Target, the flagellar protein FliT from Aeromonas (possibly one domain of it): MTMAATSLVITDLASQLAANTDLLQHAVNNTDLTEATQLMSERTGILQQIVHISNHLPSPMSADIKGALQQLVEHYLPIEQRLQVQARQQQAEVADQLAKLQRGSKASYAYQRHARN
Binder, the starting nanobody: QVKLQESGGGLVQPGESLTLSCAVSVRNFSTIALGWYRQAPGKQREMVASINAIGITIYLDSVKGRFTVSRDNTKNTVKLQMNSLKPEDTAIYYCNAYVYYGTRRYDYWGQGTQVTVSS

Backbone model:
């Protein structure tokens, strides 16, 4: 991969990540768990491409390109971690509410069966 | 709608400086990638400099150390400071923005501004 081609790929991936981050923050803020899950999956693909390029840079690679990749990771990794935590907390809250409804339903059903005896 | 308008081109002598500016009309300016391209007569358009949403810059090798790209997210502008200009820098300079909507990339271009460096 040439330096010019590598520069264009880095710029493109950074743009994809910026757009994804904006959409993911919006989905999390609106508690849209389906959209947030989809956006996190797409985001993982973008981050994997960044890691792949970082691990397969030619030996005589410009320090500017390595620095650009490092800045990209340093900026977006904490955002990723924060958004994942928020989404998991929202999912756990929904799961807990469903479990409470399921337990209430089982207790009601068991009571009705017992009372008919 | 994305609209781009360049300014600051002109005729200068070798060794002189120019500052190009591009006003960008877009809703989410802080999230888009911006760049400067140039095209000399009979040549293909080439990227000169780019700056992403977090301020990471990339330059054409022949302009490194002479040109500086910057963005102002409060004024929605991107600038190209061109120092130590050479005759080979003569070209039409275009401001570029590109945006992803989902997985689709959209490129937007200004009309261009002429930079002429003559002895």
């Amino acid at each position: 991969m040439t330096m010019a081609a590598t520069s264009l790929v880095i710029t493109d991936l950074a743009s994809q990540l910026a757009a994804n981050t904006d959409l993911l923050q919006h989905a999390v803020n609106n508690t849209d768990l389906t959209e947030a899950t989809q956006l996190m999956s797409e985001r993982t693909g973008i981050l994997q491409q960044i890691v792949h390029i970082s691990n397969h840079l030619p030996s005589p690679m410009s320090a500017d390109i390595k620095g650009a990749l490092q800045q990209l990771v340093e900026h977006y990794l904490p955002i990723e971690q924060r958004l994942q935590v928020q989404a998991r907390q929202q999912q756990a809250e929904v799961a807990d509410q469903l479990a409470k409804l399921q337990r209430g339903s089982k207790a009601s059903y068991a009571y009705q069966r017992h009372a008919r005896n | 709608q994305v609209k781009l308008q360049e300014s600051g081109g002109g005729l200068v002598q070798p060794g002189e400086s120019l500052t190009l500016s591009c006003a960008v009309s877009v809703r989410n300016f802080s999230t888009i990638a911006l760049g400067w391209y140039r095209q000399a007569p009979g040549k293909q358009r080439e990227m000169v400099a780019s700056i992403n949403a977090i301020g990471i810059t990339i330059y054409l090798d022949s302009v490194k150390g002479r040109f500086t790209v910057s963005r102002d997210n409060t004024k929605n502008t991107v600038k190209l400071q061109m120092n130590s200009l050479k005759p080979e820098d003569t070209a039409i300079y275009y401001c570029n923005a590109y945006v992803y909507y989902g997985t689709r990339r959209y490129d937007y271009w200004g009309q261009g501004t002429q930079v002429t460096v003559s002895s």

FliT is a chaperone in flagellar assembly. Numbering runs sequentially along each chain as shown. Every structure and every verdict on binding here comes from computation, not from an experiment.

Where does the nanobody sit? It lies on a helical surface of the target. One part, around Ala68, Leu72, His75 and Tyr76, is largely greasy, and the binder's Ile54 and Ile56 in CDR2 cover it. Another part, around Asp12 and Ser15, is more polar. There the binder's CDR3 brings Tyr98, Tyr100 and Arg105, and Arg105 forms a salt bridge with the target's Asp12. At the edge, the binder's Lys64 pairs with the target's Asp64. Each mutant below is judged against the reference, meaning the best design so far.

Problem: Tyr98 sits in CDR3, facing the target's first helix. What happens with glutamine in place of Tyr98?

Solution: The predicted effect is neutral, and the reference stays. Tyr98 packs against the target's Thr11, Asp12 and Ser15, while Gln98 has no steady contact. Elsewhere, the binder's Asn28 gains a hydrogen bond to the target's Asp22. Perhaps this polar contact offsets the lost aromatic packing.

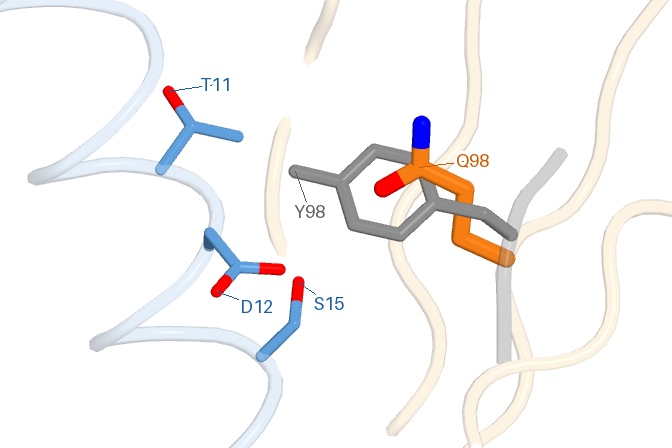
Glutamine (orange) in place of Tyr98 (gray), with the target's Thr11, Asp12 and Ser15 in blue. These views use one predicted model apiece and draw its polar contacts as dashes; some don't hold up in repeat predictions, and the text doesn't count them.

Problem: Now two changes come together: isoleucine in place of Thr31 in CDR1, and glycine in place of Ser50 in CDR2. What does the pair do?

Solution: It is predicted to strengthen binding, and this mutant becomes the reference. Thr31 only grazes the target's Ala18, whereas Ile31 packs against Ala18, Ala19 and Asp22. Ser50 has a marginal contact with Thr11, and Gly50 has none. Around them, Asn28 gains a hydrogen bond to Asp22, Asn52 moves its packing from Ala14 to Thr11, Ile58 reaches Leu8, and Tyr98 lets go of Thr11 and Asp12. A greasy side chain plausibly suits the alanines, but the two changes are not tested apart.

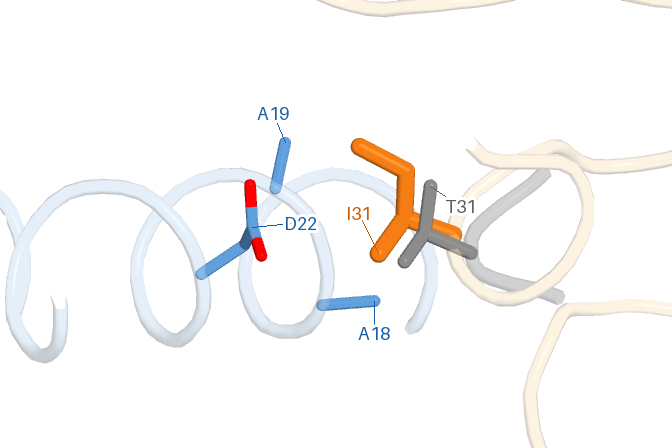
Isoleucine in place of Thr31, beside the target's Ala18, Ala19 and Asp22.

Problem: Tyr100, in CDR3, lies close to an acidic residue of the target. Is lysine in place of Tyr100 a good match?

Solution: The change is computed to be unfavorable, and the reference is kept. Tyr100 hydrogen-bonds to the target's Asp12 and packs on Asp12, Ser15 and Gln16. Lys100 makes a salt bridge with Asp12 but loses Ser15, and the binder's Arg105 loses its own salt bridge with that same aspartate. Tyr101 gains Ala19 and Leu23, while Asn52 loses Thr11 and Ile58 loses Leu8. The likely lesson is that the new charge replaces an existing charge pair rather than adding one.

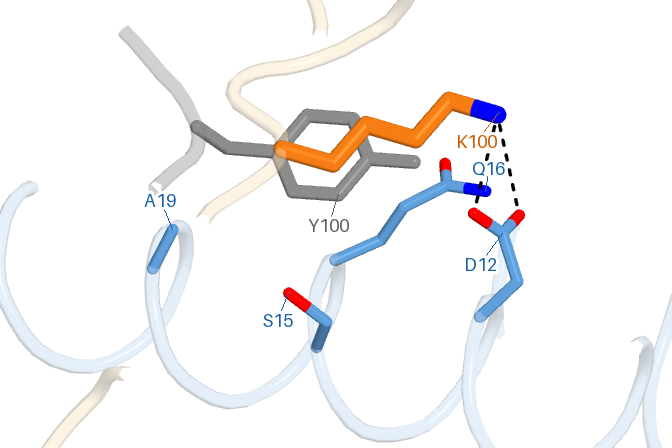
Lysine in place of Tyr100, with the target's Asp12, Ser15, Gln16 and Ala19.

Problem: Two changes again: arginine in place of Ile56 in CDR2, and histidine in place of Tyr98 in CDR3. Can the interface take both?

Solution: Together they are predicted to be very harmful, so the reference does not move. In it, Ile56 packs on the target's Ala68, Gln71 and Leu72, and Tyr98 hydrogen-bonds to and packs on Ser15. The model finds no reliable placement for the mutant, so its new contacts cannot be read. A charged arginine probably suits the greasy patch poorly, though the pair leaves the blame undivided.

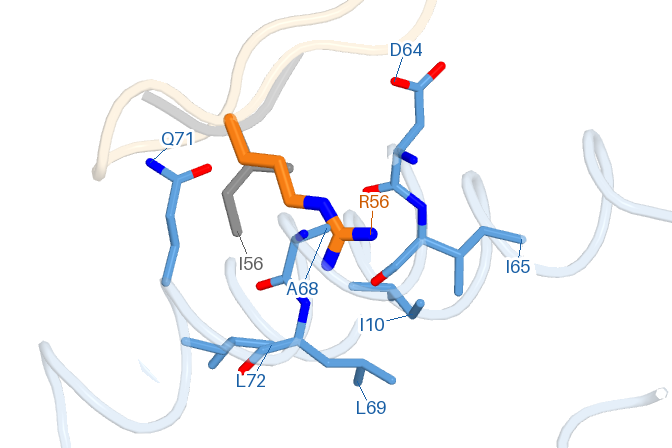
Arginine in place of Ile56, laid onto the earlier design's pose, near the target's Ala68, Gln71 and Leu72.

Problem: Asn52 is a polar residue in CDR2. What does valine in place of Asn52 do?

Solution: The predicted effect is positive, and the mutant becomes the reference. Asn52 packs on the target's Thr11 alone; Val52 packs on Thr11 and Ala14. Ile58 trades Leu8 for Ile10, Tyr98 gains packing on Asp12, and Tyr100 gains Ala19 while giving up its packing on Asp12. A compact, greasy side chain seems the better partner for Ala14.

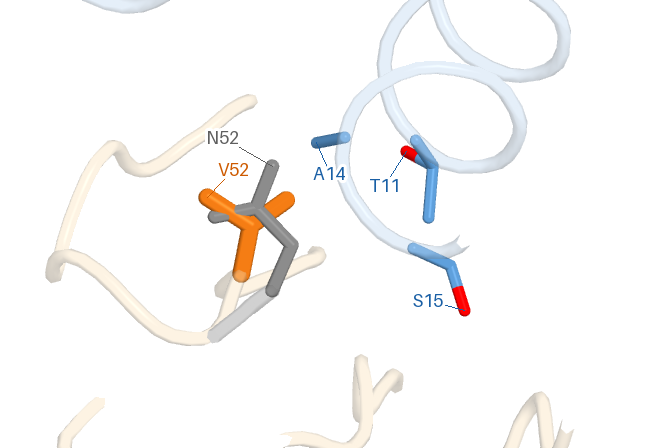
Valine in place of Asn52, with the target's Thr11, Ala14 and Ser15.

Problem: Thr103 lies in CDR3, near the target's Glu42. Does histidine in place of Thr103 matter?

Solution: This change is predicted to be harmless but no help, and the reference stands. Thr103 makes only a fleeting contact with Glu42, and His103 makes no steady one. Tyr100 also loses its packing on the target's Ala19. With so little contact at position 103 to begin with, a small effect is unsurprising.

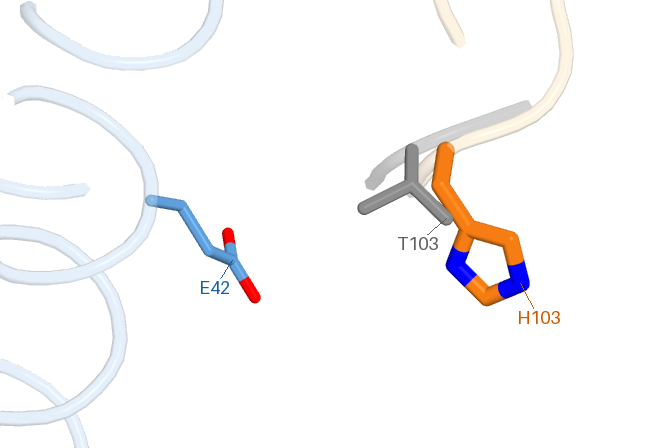
Histidine in place of Thr103, near the target's Glu42.

Problem: Arg105 closes the contact from CDR3. What follows from tryptophan in place of Arg105?

Solution: Binding is predicted to weaken severely, and the reference remains. Arg105 holds a salt bridge with the target's Asp12. The mutant has no pose that can be trusted, so its contacts stay unknown. The probable reason is charge: tryptophan is large and aromatic, but it cannot supply the positive partner that Asp12 has in the reference.

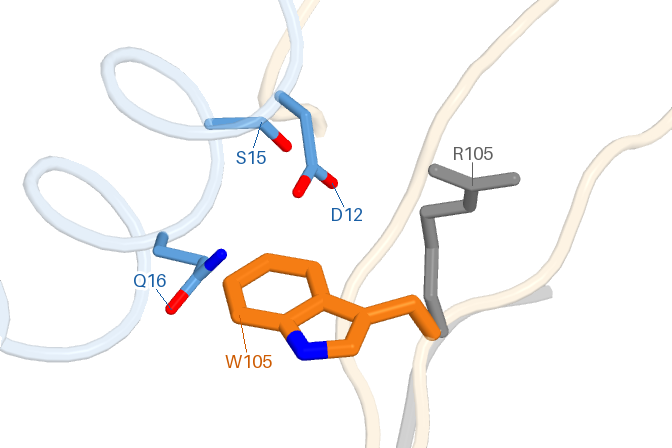
Tryptophan in place of Arg105, laid onto the earlier design's pose, near the target's Asp12, Ser15 and Gln16.

Problem: Ile58 is a greasy residue of CDR2. What if the side chain is trimmed slightly, with valine in place of Ile58?

Solution: The computed change is negligible, and the reference is unchanged. Ile58 packs on the target's Ser7 and Ile10; Val58 keeps Ser7 only. Valine is smaller but just as greasy, which may be why the loss of Ile10 costs so little.

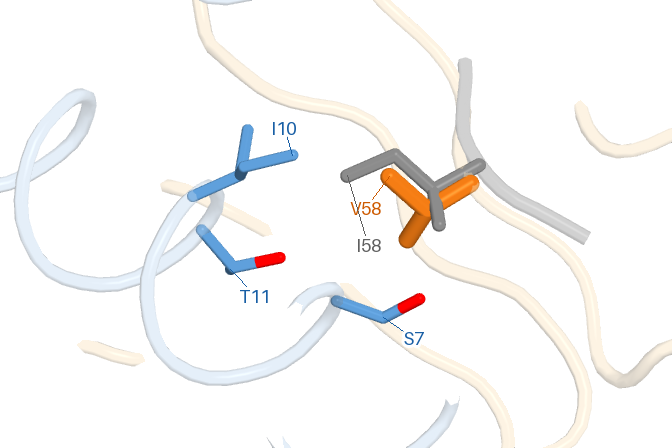
Valine in place of Ile58, with the target's Ser7, Ile10 and Thr11.

Problem: Return to CDR1. How does histidine in place of Ile31 fare?

Solution: It is computed to be strongly unfavorable, and the reference holds. Yet both Ile31 and His31 pack on the target's Asp22, and the only listed loss is Tyr98's packing on Ser15. The contacts therefore explain little. One inference is that a polar ring is less at home than an aliphatic chain beside the neighboring alanines.

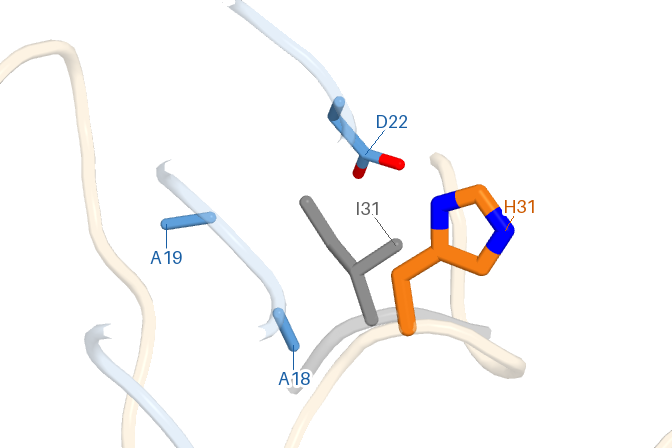
Histidine in place of Ile31, beside the target's Ala18, Ala19 and Asp22.

Problem: Ile54, in CDR2, faces the target's His75 and Tyr76. Would an aromatic side chain, phenylalanine in place of Ile54, serve there?

Solution: The predicted effect is strongly negative, so the reference stays. Ile54 packs on Leu72, His75 and Tyr76, and Phe54 keeps only the last two. There are gains elsewhere: Lys64 packs on Asp64, and the side chain of Tyr98 hydrogen-bonds to the backbone of Thr11 and Asp12. They evidently do not compensate. Phenylalanine is greasy too, so its bulkier ring may simply fit less well.

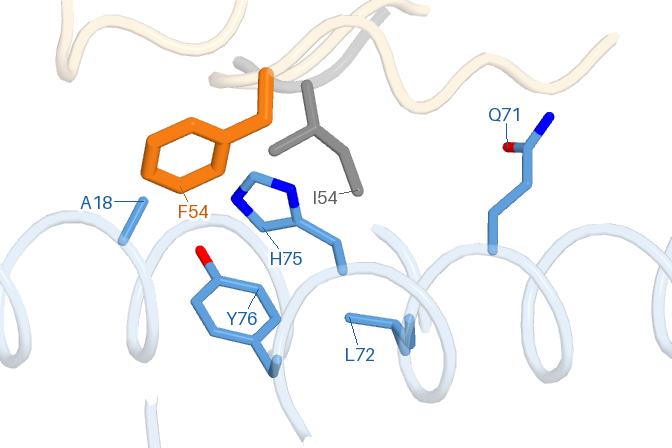
Phenylalanine in place of Ile54, with the target's Leu72, His75 and Tyr76.

Problem: Two changes: proline in place of Ile54 in CDR2, and leucine in place of Tyr100 in CDR3. What becomes of the interface?

Solution: The pair is predicted to be very harmful, and the reference is retained. At stake are Ile54's packing on the target's Leu72, His75 and Tyr76, and Tyr100's hydrogen bonds to Asp12 and Gln16 along with its packing on Ser15, Gln16 and Ala19. No dependable pose emerges for the mutant. Leucine's side chain cannot form hydrogen bonds, which may contribute, but the two changes cannot be separated.

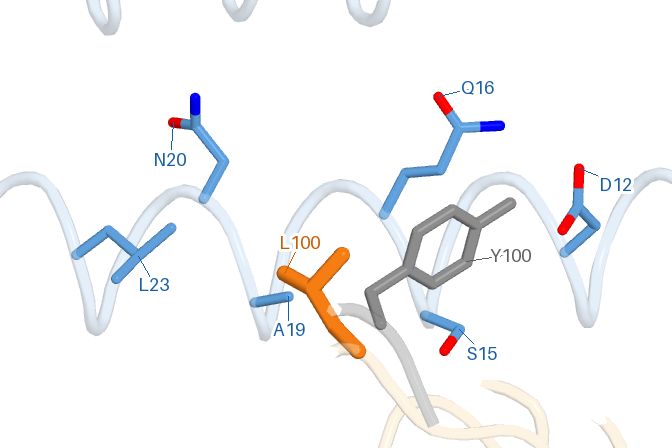
Leucine in place of Tyr100, laid onto the earlier design's pose, near the target's Asp12, Ser15, Gln16 and Ala19.

Problem: Two changes within CDR2: aspartate in place of Ile54, and tyrosine in place of Ile58. Do they suit the surface?

Solution: They are predicted to weaken binding greatly, and the reference stays put. Ile54 packs on the target's Leu72, His75 and Tyr76, and Ile58 on Ser7 and Ile10. What replaces these contacts is unclear, since the modelled pose is not reliable. A negative charge probably sits badly against a greasy patch, though tyrosine's share of the harm is unknown.

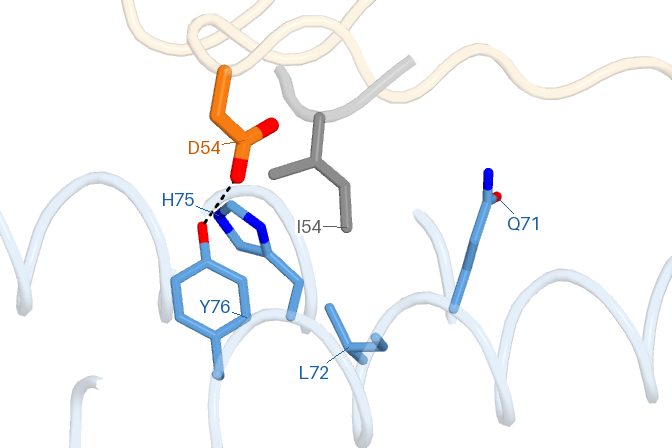
Aspartate in place of Ile54, with the target's Gln71, Leu72, His75 and Tyr76.

Problem: CDR1 once more. Does tyrosine in place of Ile31 find a place?

Solution: The change is predicted to be severely harmful, and the reference is kept. Ile31 and Tyr31 both pack on the target's Asp22, so the listed contacts do not account for the result. Size is a possible reason: the larger ring may fit poorly here.

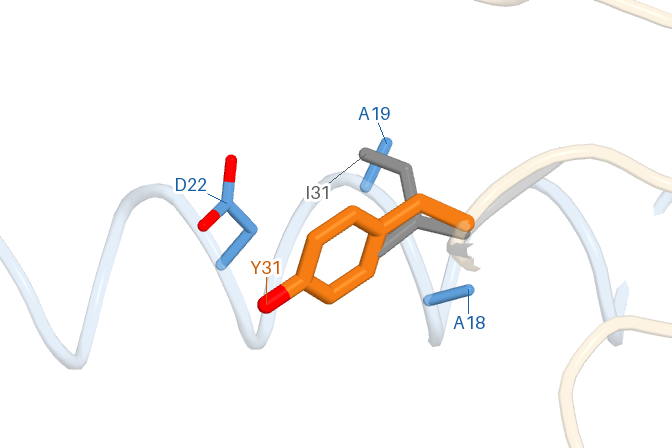
Tyrosine in place of Ile31, beside the target's Ala18, Ala19 and Asp22.

Problem: Gly102, in CDR3, has no side chain to offer. What does histidine in place of Gly102 bring?

Solution: It is computed to be favorable, and this mutant becomes the reference. Gly102 merely touches the target's Leu23. His102 hydrogen-bonds to Glu35 and Glu42 and packs on Gln38, Leu39 and Glu42. Ile58 swaps Ile10 for Leu8 and Thr11, and Tyr100 packs on Asp12, while Val52 loses Ala14 and Tyr98 loses Asp12. A polar ring that can carry positive charge is a sensible partner for two glutamates.

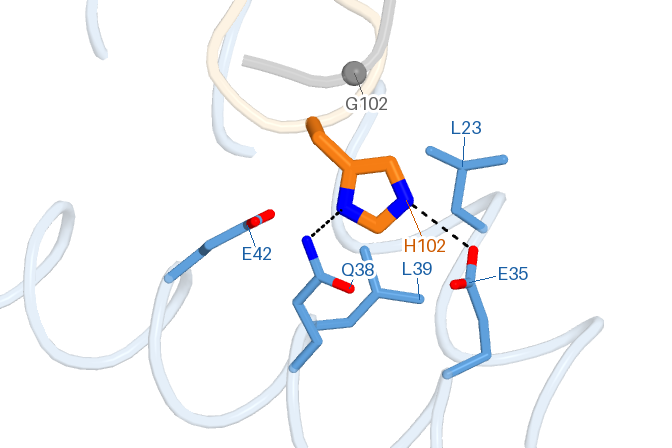
Histidine in place of Gly102, with the target's Glu35, Gln38, Leu39 and Glu42.

Problem: Gly55 is another glycine, this time in CDR2. What does histidine in place of Gly55 do?

Solution: Here the predicted effect is strongly negative, and the reference stays. Gly55 has only a slight contact with the target's Gln71, and the mutant yields no trustworthy pose. Perhaps the tightly packed neighborhood of Ile54 and Ile56 has no room for a bulky side chain.

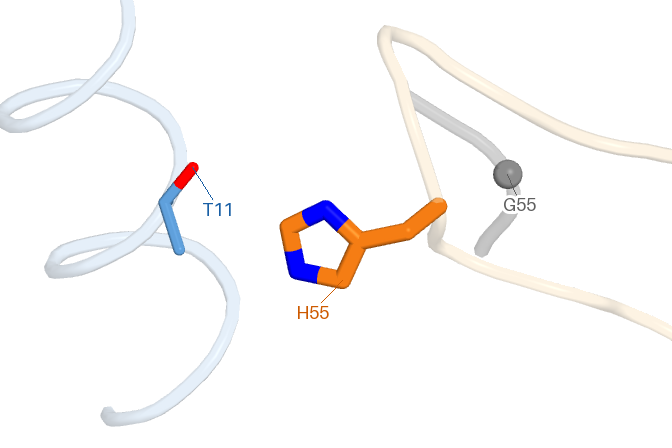
Histidine in place of Gly55, with the target's Thr11 drawn.

Problem: What about a modest trim in CDR1, valine in place of Ile31?

Solution: It is predicted to be harmless, with no real gain, and the reference is unchanged. Ile31 packs on the target's Ala19 and Asp22; Val31 packs on Ala18 and Asp22. Both side chains are compact and aliphatic, which likely explains the near tie.

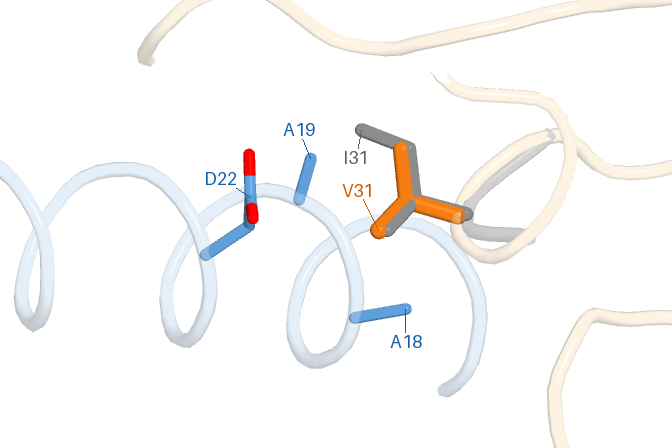
Valine in place of Ile31, beside the target's Ala18, Ala19 and Asp22.

The best design overall is therefore the mutant that brought in His102. It also carries Ile31, Gly50 and Val52, and its predicted improvement over the starting nanobody is large.

Final binder: QVKLQESGGGLVQPGESLTLSCAVSVRNFSIIALGWYRQAPGKQREMVAGIVAIGITIYLDSVKGRFTVSRDNTKNTVKLQMNSLKPEDTAIYYCNAYVYYHTRRYDYWGQGTQVTVSS

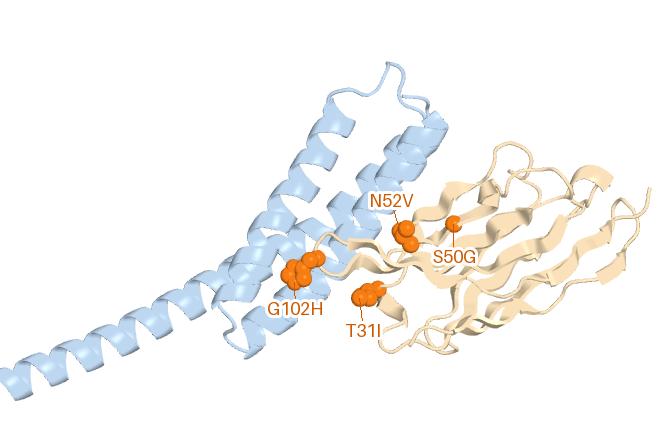
The whole final complex, target pale blue and binder pale orange, with the side chains that differ from the start as orange spheres.

What, then, does this target want from a binder? The predictions favor greasy CDR2 side chains: isoleucine at 54 and 56 over the patch from Ala68 to Tyr76, valine at 52 near Thr11, and isoleucine or valine at 58. At 54, even phenylalanine is predicted to be very harmful. Charge at 54 or 56 looks unwise, though it was tried only alongside other changes. Position 55 favors glycine over histidine.

In CDR1, position 31 favors a compact aliphatic side chain beside Ala18, Ala19 and Asp22, and disfavors the rings of histidine and tyrosine. In CDR3, the predictions favor keeping Arg105 for Asp12, tyrosine rather than lysine at 100, and histidine at 102 for Glu35 and Glu42. Positions 98 and 103 seem more forgiving: glutamine at 98, tried in the starting design, and histidine at 103 each change little.